Side-chain swaps in a minibinder against an actinomycete polyketide cyclase

This site on a polyketide cyclase from Actinomycetes poses a problem of mixed chemistry. A binder must cover aromatic and aliphatic side chains, spread over helices and loops, while accommodating the arginines and polar backbone among them. All structures and binding effects described here are computed, and none is measured.

Target sequence: MDVNDYRFVSDWYLPADRDATFDALVDVASYPQWWPQVRSVEQYDAETATVMVRSFLPYSLRVLTTQSRKDRGAGVLEARLDGDMTGCSRWTLTATGTGCAVRYEQQVVARRALLRRLGLVARPFFRLNHAVMMRAGERGLRRYVGSD

Starting binder, 67 residues: SEERLRELLKELSEPEKKILLAWYAFKKYKRRGYSDIEAFIRAFREAYRRVREGKGKSYFELIREVM

The binder meets the site mainly through its second and third helices. In each trial, swaps are made in the running best, initially this starting design.

Trial 1 changes binder phenylalanine 40 to tryptophan, which, according to the prediction, makes the binder worse at holding the target. Phe40, on the third helix, nestles among target Phe56, Phe125, Leu128, Asn129 and Val132. The variant has no reliable bound arrangement, possibly because the larger indole crowds this hollow.

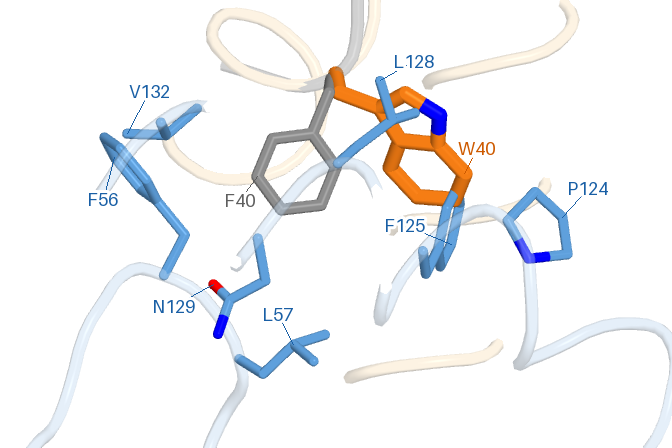
Phenylalanine 40 to tryptophan, overlaid on the earlier pose near target Phe56, Phe125 and Leu128, with the old side chain gray, the new orange and target residues blue. Dashes in these pictures mark polar contacts in a single prediction; the text counts only contacts that most of the models share.

In trial 2, isoleucine 41 to tyrosine produces about the same predicted binding as the running best. Binder Ile41 touches target Phe56 and Val132, whereas tyrosine reaches only Phe56. Aromatic contact may offset the loss, but the swap is not kept.

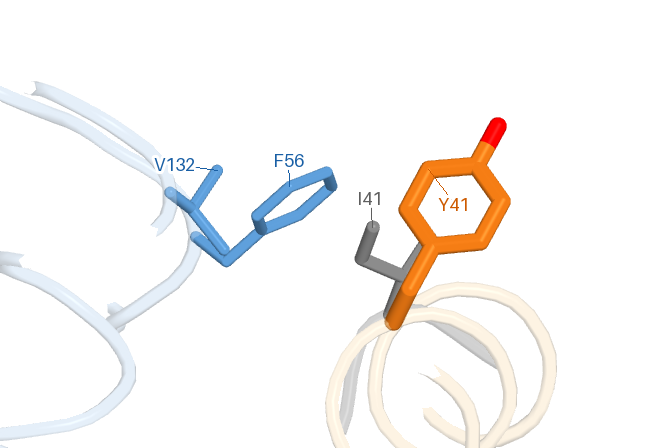
Isoleucine 41 to tyrosine, with target Phe56 and Val132.

With lysine 18 to arginine and phenylalanine 40 to methionine in place in trial 3, the target is predicted to be engaged less well. Binder Lys18, on the second helix, had rested against target Pro58, and no dependable pose emerges. Arginine keeps the charge while methionine gives up the ring, but their effects cannot be separated.

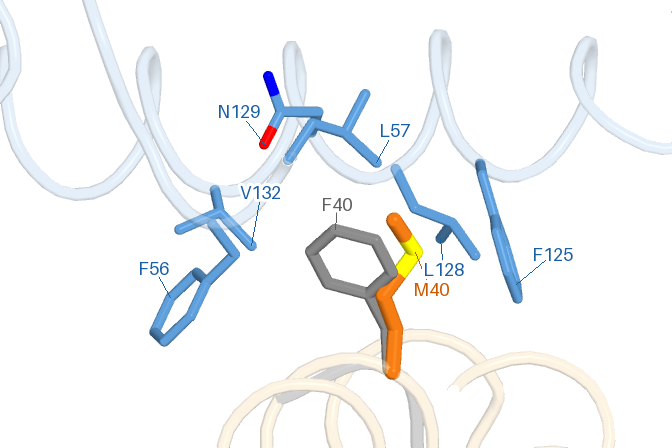
Phenylalanine 40 to methionine, overlaid on the earlier pose near target Phe56, Phe125 and Leu128.

Trial 4, tyrosine 48 to phenylalanine, weakens the predicted hold. Binder Tyr48, on the third helix, lies against target Pro58 and hydrogen-bonds to the Phe56 backbone. Removing only the hydroxyl leaves the binder's placement uncertain, suggesting that this bond helps to locate it.

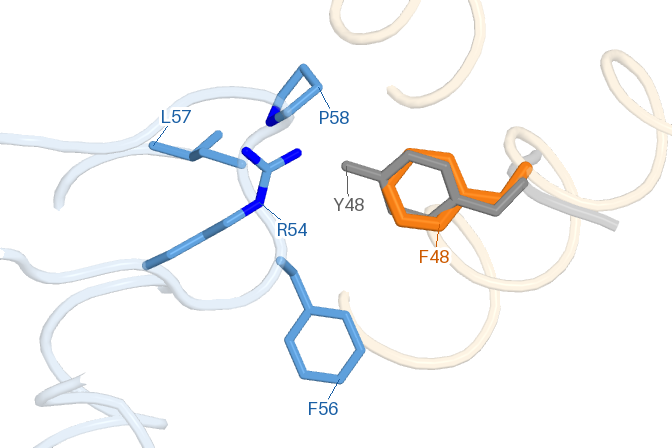
Tyrosine 48 to phenylalanine, with target Phe56, Leu57 and Pro58.

In trial 5, phenylalanine 40 to isoleucine produces looser computed binding, with no convincing pose. Isoleucine is hydrophobic but short and branched, and probably cannot span the gap between target Phe56 and Phe125 as the ring does.

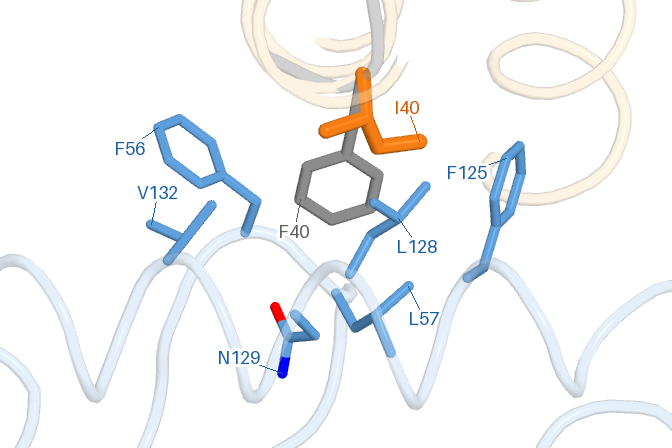
Isoleucine replacing phenylalanine 40, overlaid on the earlier pose near target Phe56, Phe125 and Val132.

With alanine 22 to valine in trial 6, modelled engagement falls below that of the running best. Binder Ala22, on the second helix, only grazes target Phe125. The variant does not dock dependably, so this light contact may not signal spare room.

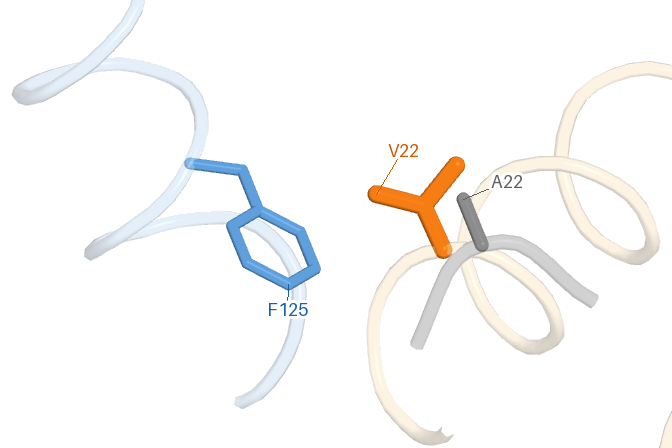
Alanine 22 to valine, with target Phe125.

Trial 7, phenylalanine 26 to aspartate, is predicted to make the binder worse at holding the target. Binder Phe26, on the second helix, covers target Phe125 and Leu128. No trustworthy pose remains, plausibly because a short carboxylate is a poor partner for these nonpolar groups.

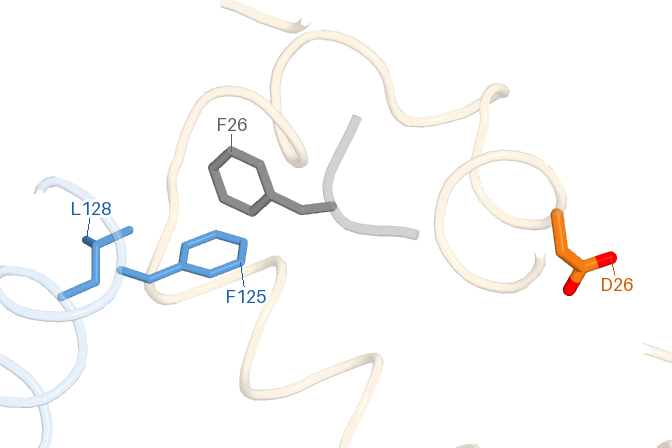
Phenylalanine 26 to aspartate, overlaid on the earlier pose near target Phe125 and Leu128.

In trial 8, phenylalanine 26 to leucine gives looser predicted binding and an unresolved pose. Leucine is nonpolar, so hydrophobicity alone seems insufficient against target Phe125 and Leu128.

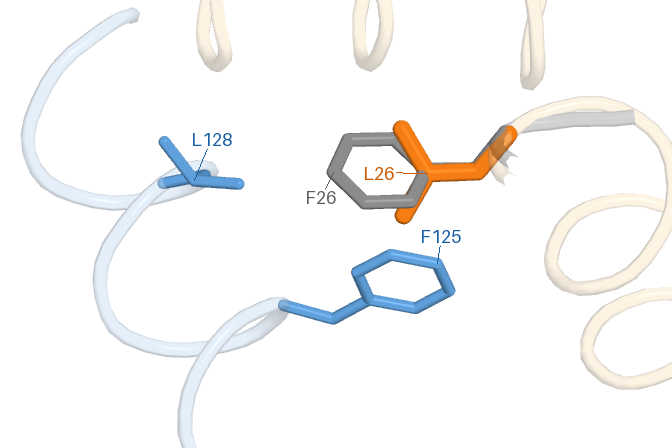
Leucine replacing phenylalanine 26, overlaid on the earlier pose near target Phe125 and Leu128.

With phenylalanine 26 to isoleucine in trial 9, the target is again expected to be engaged less well, and the placement is doubtful. Moving the branch point does not help, which suggests that the ring's reach or flat face matters.

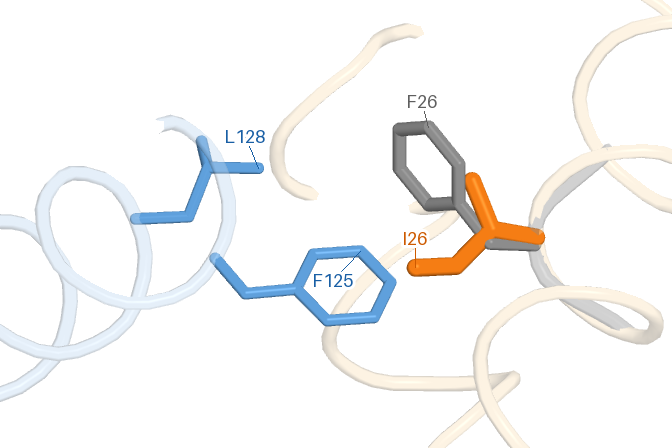
Phenylalanine 26 to isoleucine, overlaid on the earlier pose beside target Phe125 and Leu128.

Trial 10, alanine 22 to phenylalanine, worsens the computed hold. A ring could in principle stack on target Phe125, but no credible complex forms. As with valine, added bulk may disturb the interface or the binder's own packing.

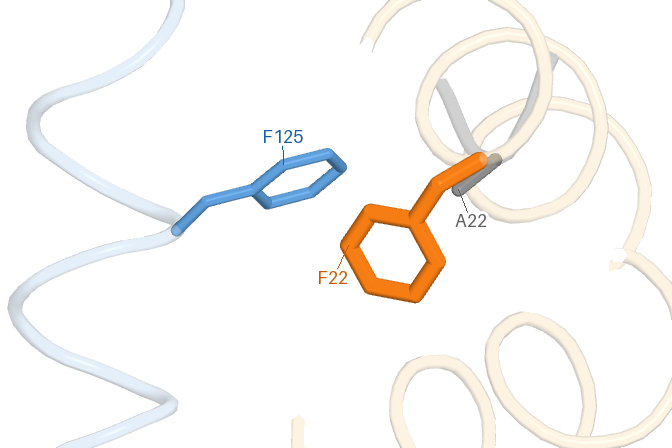
Alanine 22 to phenylalanine, overlaid on the earlier pose near target Phe125.

In trial 11, tryptophan 23 to phenylalanine together with tyrosine 48 to arginine produces much tighter predicted binding. Binder Phe23, on the second helix, keeps the tryptophan's contacts with target Val121 and Phe125. Arg48 gives up Pro58 but lies against Phe56 and hydrogen-bonds to the backbone of both Ser55 and Phe56, a role suited to its several donor groups. Elsewhere, binder Glu11 gains a backbone hydrogen bond to target Arg117, and binder Ile37 reaches target Ala131. Neither swap can be credited alone, and both enter the running best.

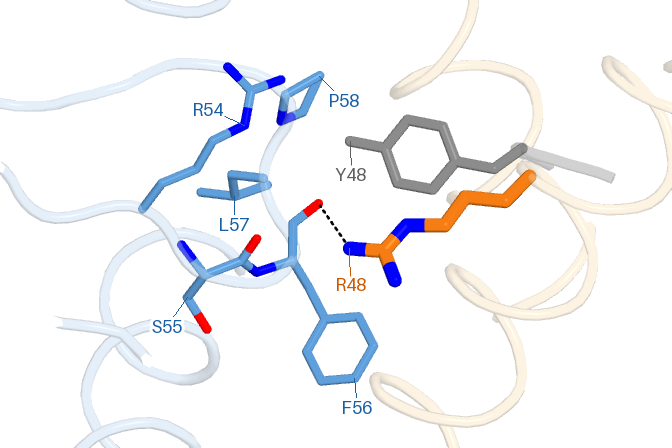
Tyrosine 48 to arginine, with target Ser55, Phe56 and Pro58.

With phenylalanine 44 to methionine in trial 12, the target is predicted to be engaged better than by the running best. Binder Met44, on the third helix, touches the same target residues as the ring did: Phe56, Leu57 and Phe125. Binder Ala22 now settles against Phe125, while Ile37 loses target Val132. The flexible chain may let the surfaces seat more comfortably, and the swap is carried forward.

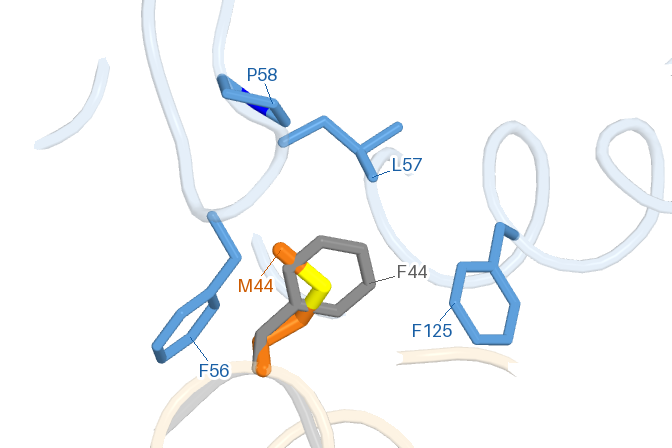
Phenylalanine 44 to methionine, with target Phe56, Leu57 and Phe125.

Trial 13 combines proline 15 to histidine with glutamate 16 to leucine, which, according to the prediction, makes the binder far worse at holding the target. On the second helix, His15 retains contact with target Pro58 and adds a hydrogen bond to its backbone. Leu16 still meets target Leu114 and Leu118 and rests against Arg117, but the glutamate's salt bridge to that arginine is gone. Losing this charge pair, or proline's rigidity near the helix start, could be responsible.

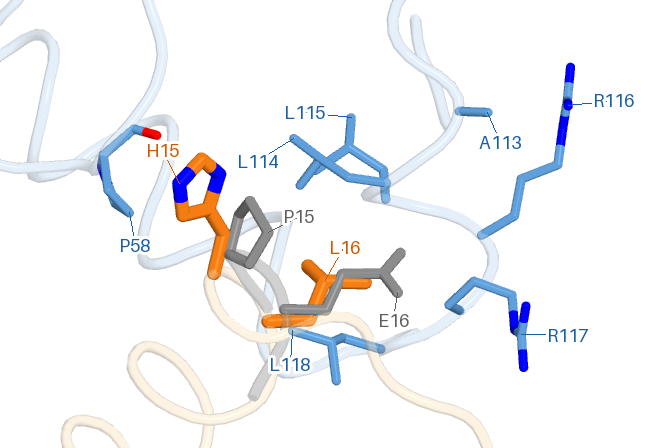
Proline 15 to histidine and glutamate 16 to leucine, with target Pro58, Leu114, Arg117 and Leu118.

In trial 14, phenylalanine 26 to valine produces much looser modelled binding than the running best, and no reliable pose. Like the other smaller replacements here, valine probably leaves target Phe125 and Leu128 poorly covered.

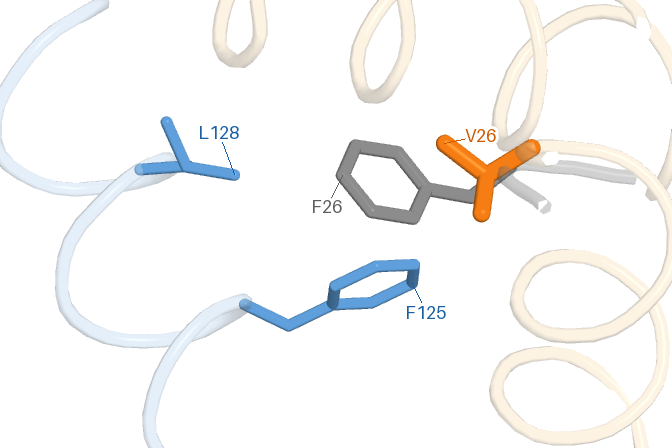
Phenylalanine 26 to valine, overlaid on the earlier pose near target Phe125 and Leu128.

With phenylalanine 40 to leucine and arginine 45 to tyrosine in trial 15, predicted engagement is far poorer and the pose uncertain. Binder Arg45, on the third helix, had merely brushed target Phe56, whereas the broad contacts of Phe40 had come to include Leu57. Earlier results make the lost ring the likelier cause, though it is not isolated here.

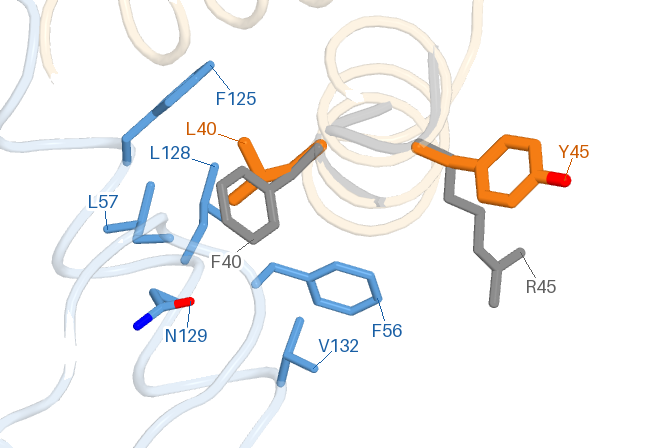
Phenylalanine 40 to leucine and arginine 45 to tyrosine, overlaid on the earlier pose near target Phe56, Leu57 and Phe125.

Trial 16, isoleucine 19 to valine, improves the predicted hold. On the second helix, Val19 keeps target Pro58, Leu115 and Leu118 and exchanges Leu57 for Phe125. Binder Glu16 gains a hydrogen bond to the target Arg117 backbone and Ile37 regains Val132, while Ala22 loses its packing against Phe125. Trimming one carbon may allow a better fit, and the swap is kept.

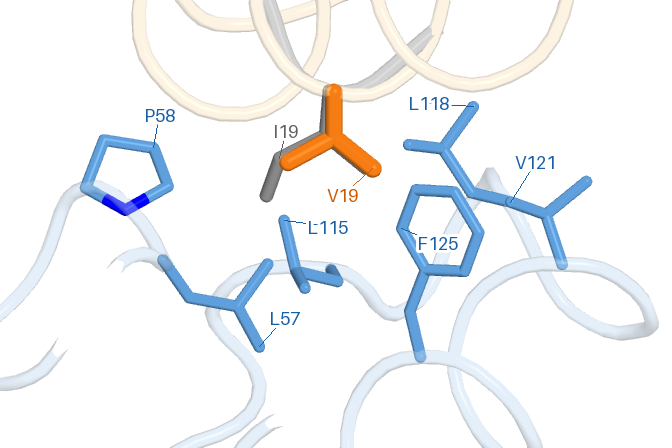
Isoleucine 19 to valine, with target Pro58, Leu115, Leu118 and Phe125.

The best design overall carries Val19, Phe23, Met44 and Arg48. It is predicted to bind far better than the start, with a confidently modelled interface.

Final binder: SEERLRELLKELSEPEKKVLLAFYAFKKYKRRGYSDIEAFIRAMREARRRVREGKGKSYFELIREVM

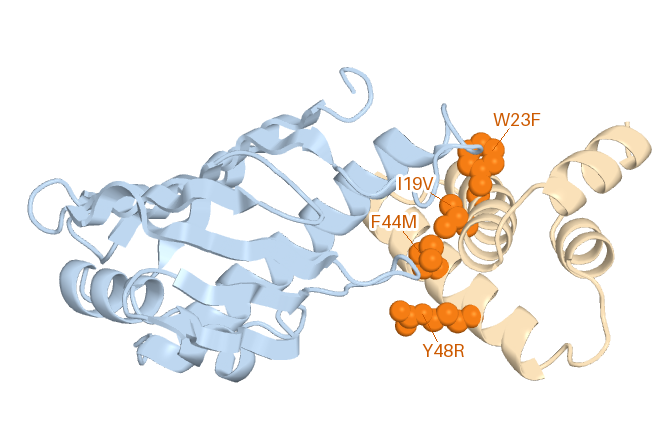
The final complex, with the target pale blue, the binder pale orange and side chains that differ from the start as orange spheres.

For this target, the predictions favor a closely fitted hydrophobic centre with polar anchors at its edges. Binder Phe40 fills the hollow between target Phe56 and Phe125, and Phe26 covers Phe125 and Leu128; every tested replacement of either ring fares worse. Around them, the favored side chains are valine at 19, alanine at 22 and flexible methionine at 44, with phenylalanine at 23 supported only alongside Arg48. Position 41 accepts isoleucine or tyrosine.

At the edges, the models favor a hydrogen-bond donor at 48 for the target Phe56 backbone. In the final model, binder Glu11 and Glu38 pair with target Arg117 and Arg135, and Glu16 bonds to the backbone of Arg116 and Arg117. The predictions argue against enlarging position 22, shrinking 26, either enlarging or shrinking 40, making 48 nonpolar, and replacing Pro15 and Glu16 together with histidine and leucine.